# Fitting a helical minibinder to a cupin from Gemmatimonas aurantiaca

The chemical problem here is how to hold a patch of strands and loops that mixes greasy side chains, acidic groups and exposed backbone. Covering the nonpolar parts is favorable, but any polar group that loses its water needs a new partner. Our target is a cupin from Gemmatimonas aurantiaca, and the binder is a 72-residue helical miniprotein.

Target sequence: MKVIDVVQAPEGGEDKETKLLFDGPGRKLTLLTLRHGTALAEHASPDPVIIECVAGIGTLFTRGEGIPLVVGRRVVLEAGEPHGITAGHLLAIVLTRCTSVAHSPVHSHGGSQ

Starting binder: NLLEKVMKEEKKELKKMYKKAGGKDNFIAKLILKYKGADYAQIRWFARQAGVKVSKKEFERIKKKVEEELNQ

At the start, the binder's first helix lies against target Pro68 and Arg73. A binder loop runs along the target's Gly37 to Glu42 stretch, and the third helix covers target Phe61 and its neighbors.

All structures and binding outcomes here are computational estimates, and none has been measured. Each mutant is built on, and compared with, the best design so far, which I call the parent.

## Gly37Tyr and Arg44Gln

Binder Gly37, in the loop, only grazes target Ala39 and Ala41, while Arg44 in the third helix has no stable contact. The computed verdict on the pair is detrimental.

Tyr37 gains packing against target Thr38, and Gln44 stays out of contact. The loop may need glycine's backbone freedom, but the two changes are not tested separately.

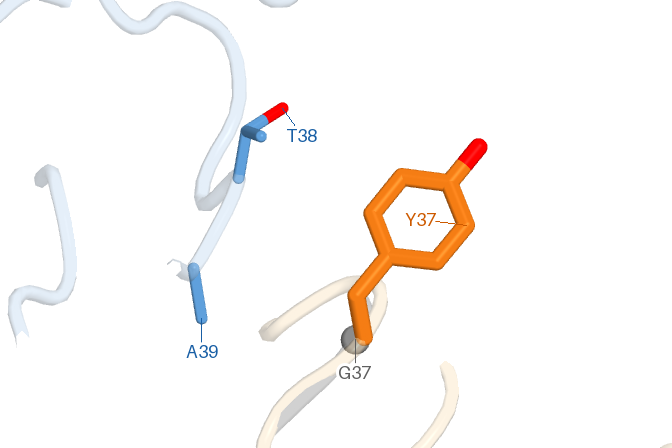
Gly37Tyr beside target Thr38 and Ala39, with the old residue in gray, the new one in orange and the target's residues in blue. The close-ups each come from a single predicted structure, whose polar contacts are dashed; a bond that most other predictions lack is treated as absent in the text.

## Lys36Met and Asp39Met

Both positions are in the binder loop. Lys36 forms a salt bridge with target Asp15 and backbone-to-backbone hydrogen bonds with target Gly37 and Ala39. Asp39 rests on target Ala41 and hydrogen-bonds to the backbone of target Glu42. This mutant is predicted to bind far worse than the parent.

No reliable bound arrangement emerges. Methionine can replace neither lysine's charge nor aspartate's hydrogen-bonding oxygens, so either loss, or both, could be responsible.

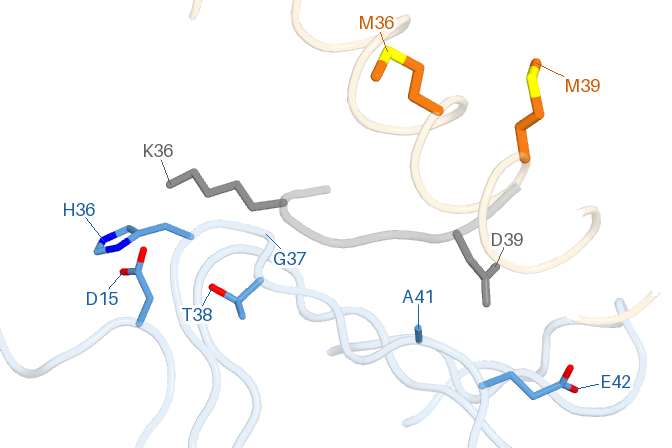
Lys36Met and Asp39Met laid onto the parent's pose, near target Asp15, Gly37, Ala41 and Glu42.

## Val6Ala and Phe27Tyr

Val6, in the binder's first helix, brushes target Val70. Phe27, in the second, has no lasting contact with the target. According to the prediction, these changes make the binder worse at holding on.

Ala6 still brushes Val70 and Tyr27 remains off the interface, so the contacts do not explain the loss.

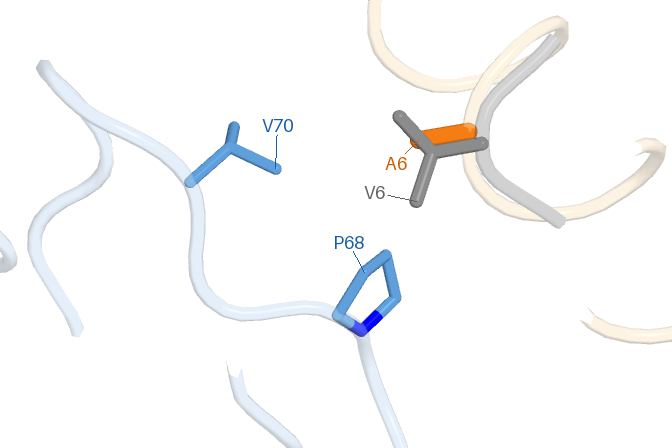
Val6Ala next to target Pro68 and Val70.

## Glu10Leu

Glu10, in the binder's first helix, makes only glancing contact with target Thr59. The change is computed to be beneficial, and this mutant becomes the parent.

Leu10 itself has no consistent target contact, but binder Leu2 now packs against target Val70. The effect is probably indirect, with leucine perhaps stabilizing the helix or adjusting how it sits.

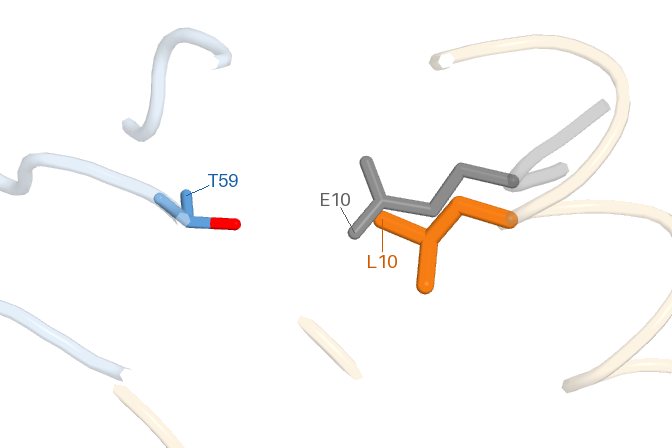
Glu10Leu near target Thr59.

## Lys34Ile

Lys34 ends the binder's second helix and lightly touches target His36 and Gly37. The mutant is expected to be a much poorer binder than the parent.

Ile34 keeps the same faint contacts, and binder Tyr35 even gains packing on target Thr86, so the contacts offer no explanation. Possibly a β-branched residue suits this helix end badly, or the positive charge helps near an acidic surface.

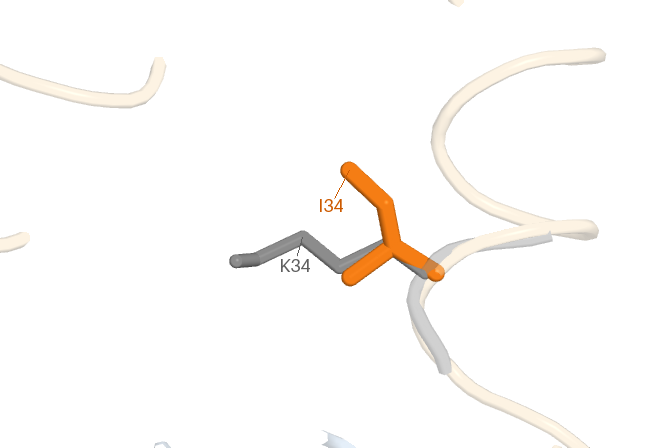
Lys34Ile, with no target residue close enough to be drawn.

## Tyr35Asn

In the parent, binder loop residue Tyr35 lies against target Gly37. The prediction is that asparagine greatly weakens the binder's hold.

Asn35 merely skims target Gly37, Ala39 and Thr86. Glycine leaves the backbone exposed for a flat ring to cover, and a short amide probably cannot supply that surface.

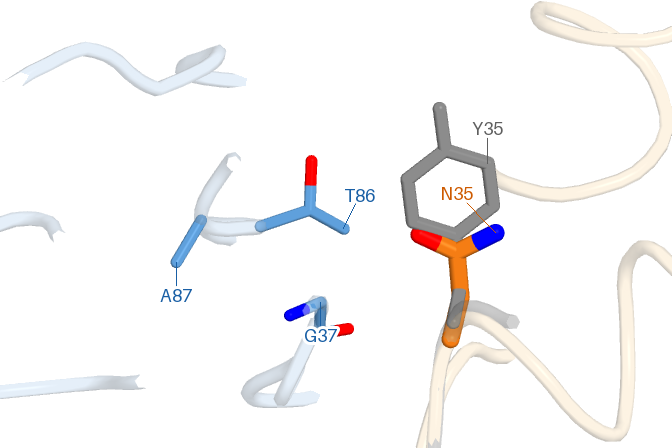
Tyr35Asn among target Gly37, Thr86 and Ala87.

## Gln42Glu

Binder Gln42, in the third helix, hydrogen-bonds to the backbone of target Leu40 and packs against target Phe61. The computed verdict on this change is strongly detrimental.

Glu42 on the binder keeps the Phe61 contact but bonds to the backbone of target Ile85 instead. Binder Tyr35 also gains packing on target Thr86, and binder Arg48 bonds to the backbone of target Gly64. These additions probably cannot pay for putting a charge in a sheltered spot beside an aromatic ring.

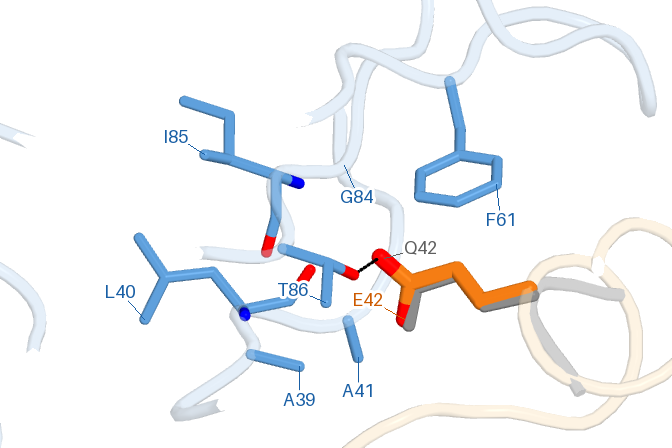
Gln42Glu surrounded by target Leu40, Phe61 and Ile85.

## Leu3Pro

Leu3, near the start of the binder's first helix, packs against target Pro68, Val70 and Arg73 in the parent. This mutant is predicted to be a better binder and takes over as the parent.

Pro3 keeps Val70 and Arg73 but gives up Pro68, so added contact is not the reason. Proline is well tolerated in a helix's first turn, where it may steady the backbone while still offering a nonpolar face.

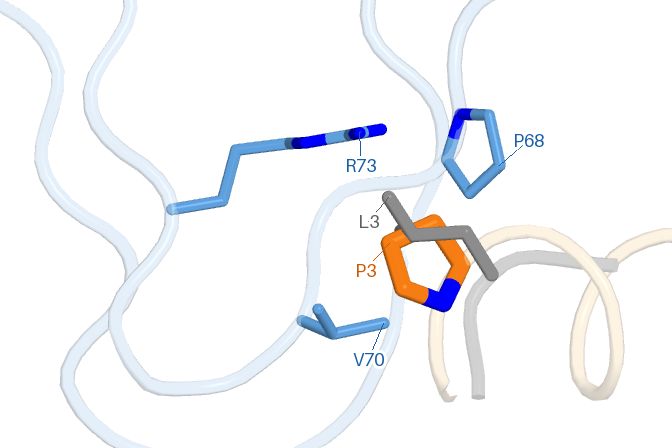
Leu3Pro facing target Pro68, Val70 and Arg73.

## Trp45Phe

Trp45, in the binder's third helix, spreads across target Thr59, Phe61, Glu65 and Gly66. According to the model, phenylalanine holds the target far less well.

Phe45 retains three of these partners but loses Thr59. A single ring seems too small for the surface that tryptophan's fused rings span.

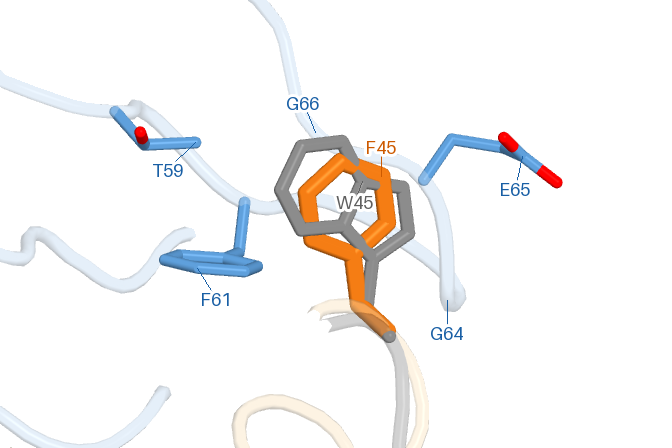
Trp45Phe over target Thr59, Phe61, Glu65 and Gly66.

## Pro3Ser and Phe46Pro

Binder Pro3 sits on target Val70 and Arg73, while Phe46 in the third helix sits on target Phe61 and Thr86. The pair is computed to be severely detrimental.

The mutant cannot be placed on the target with confidence. Proline at 46 removes an aromatic ring and a helical backbone hydrogen bond, which makes it the natural suspect, although the serine may also contribute.

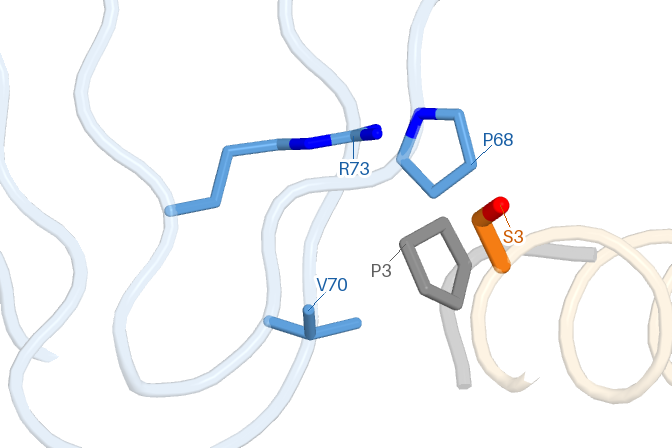
Pro3Ser laid onto the parent's pose, beside target Pro68, Val70 and Arg73.

## Gln42Leu

The parent still has Gln42, bonded to the backbone of target Leu40 and resting on target Phe61. With leucine there, it is predicted to be a far worse binder.

Again the model finds no dependable pose. Leucine cannot make the hydrogen bond, and it branches closer to the backbone than glutamine, so its shape may not fit this recess.

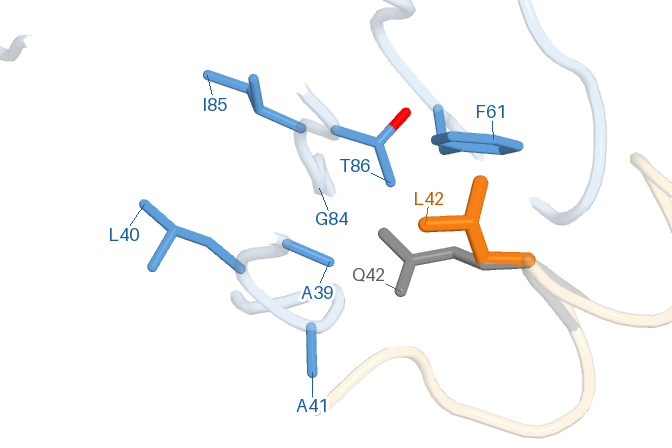
Gln42Leu laid onto the parent's pose, among target Leu40, Ala41, Phe61 and Ile85.

## Asp39Phe and Arg48Gln

Binder Asp39 contacts target Ala41 and the backbone of target Glu42. Arg48, in the third helix, salt-bridges to target Glu65 in the starting design but only grazes it in this parent. The prediction has these changes weakening the hold a great deal.

Phe39 still packs on Ala41 but has no hydrogen bond, and Gln48 falls out of contact. Both mutants lacking Asp39 fare badly, which suggests that its bond matters, though each carries a second change.

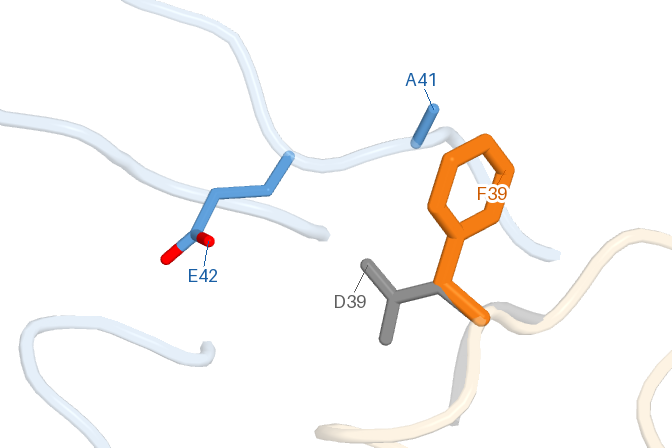
Asp39Phe next to target Ala41 and Glu42.

## Gln42Met

This change again replaces the binder glutamine that contacts the target's Leu40 backbone and Phe61 ring. The computed verdict is inconsequential, and the parent keeps Gln42.

Met42 loses the hydrogen bond but packs against target Ala41, Phe61 and Gly84, which apparently compensates. Taken with the glutamate and leucine results, this suggests that the recess accepts a long, flexible, uncharged side chain, whether polar or not.

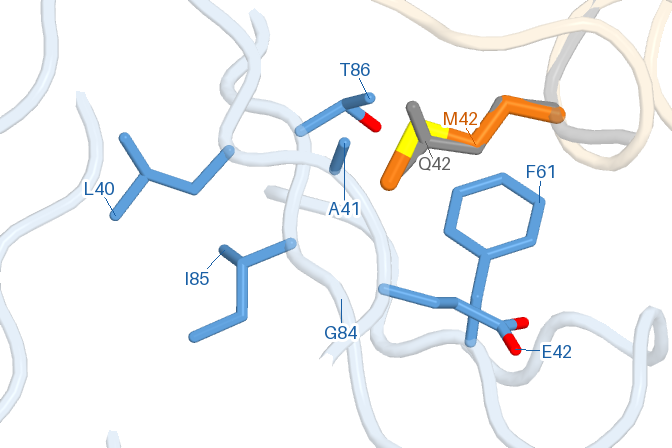
Gln42Met among target Leu40, Ala41, Phe61 and Gly84.

## Phe46Tyr

Binder Phe46 packs against target Phe61 and Thr86. The mutant is expected to bind about as well as the parent, which stays unchanged.

Tyr46 preserves that packing and adds hydrogen bonds to target Thr59 and Thr86. These may only repay the cost of taking the hydroxyl out of water, leaving the ring to do the useful work.

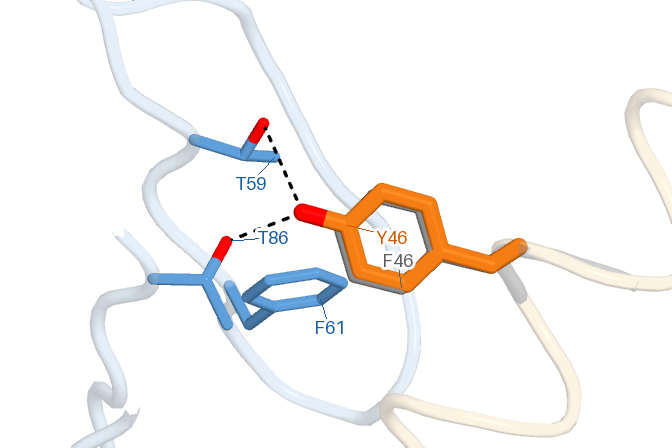
Phe46Tyr with target Thr59, Phe61 and Thr86.

## Trp45Tyr

Binder Trp45 covers target Thr59, Phe61, Glu65 and Gly66. By the prediction, tyrosine makes the binder much worse at holding the target.

Tyr45 adds a hydrogen bond to the backbone of target Gly66, and binder Arg48 adds one to that of target Gly64. Like phenylalanine, however, tyrosine misses Thr59, which supports the idea that this position needs tryptophan's breadth.

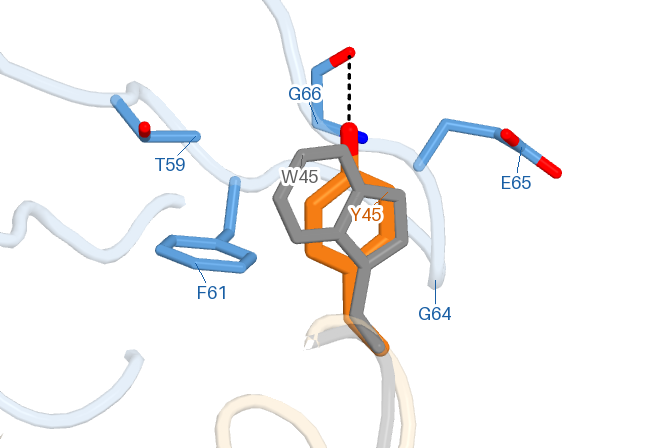
Trp45Tyr over target Thr59, Phe61, Glu65 and Gly66.

## Ala41Arg and Glu69Lys

Neither binder Ala41, in the third helix, nor Glu69, in the fourth, has a stable target contact. The pair is computed to be beneficial, and both changes are kept.

Arg41 forms a salt bridge with target Glu42 and packs along target Arg63 and Gly64, while Lys69 makes no lasting contact. Arginine's reach makes it the likelier contributor, but it is not tested alone, and both changes make the binder more positive.

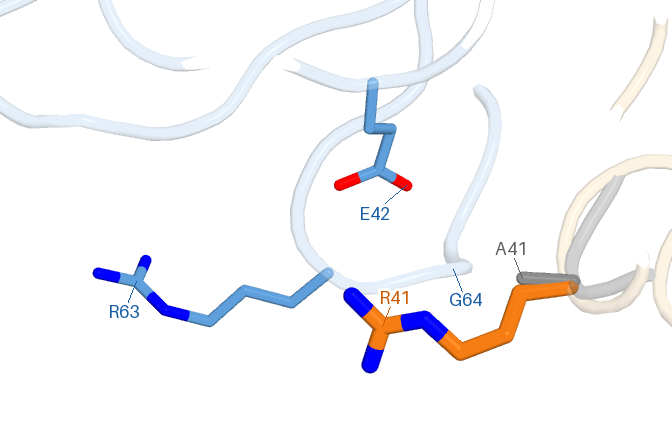
Ala41Arg near target Glu42, Arg63 and Gly64.

## The resulting design

The best design combines Leu3Pro, Glu10Leu, Ala41Arg and Glu69Lys. It is predicted to bind far better than the start, with a confidently modelled interface.

Final binder: NLPEKVMKELKKELKKMYKKAGGKDNFIAKLILKYKGADYRQIRWFARQAGVKVSKKEFERIKKKVEEKLNQ

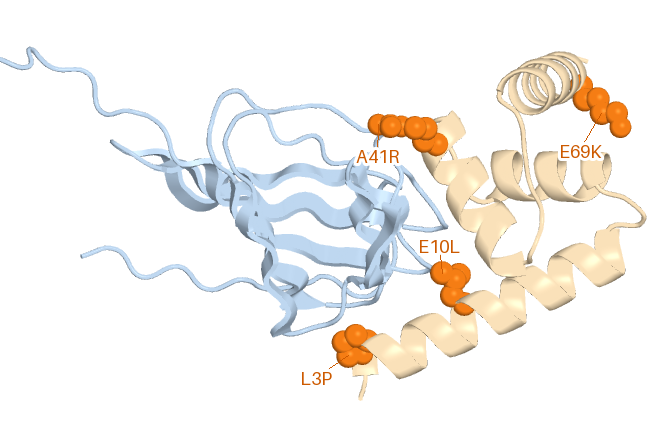
The whole final complex, with the target pale blue, the binder pale orange and the side chains that differ from the start as orange spheres.

## What this target wants

The predictions favor a core built around target Phe61. That means tryptophan at binder position 45, phenylalanine or tyrosine at 46, and glutamine or methionine at 42.

In the binder loop, they favor Tyr35 against target Gly37, and keeping Lys36 for target Asp15 and Asp39 for the target Glu42 backbone. At the rim, binder Arg41 and Arg48 pair with target Glu42 and Glu65. Support for these four charged residues comes from their contacts and from double mutants, so it is less certain.

In the first helix, the models favor nonpolar Leu2, Pro3, Val6 and Met7 over the patch around target Pro68 and Val70, with Leu10 probably helping indirectly.

They disfavor a smaller ring at binder position 45, glutamate or leucine at 42, asparagine at 35 and isoleucine at 34. Replacing Gly37 or putting proline within the third helix also looks risky. Extra hydrogen bonds alone bring no predicted gain here, so preserve the fit of the core before adding polar contacts.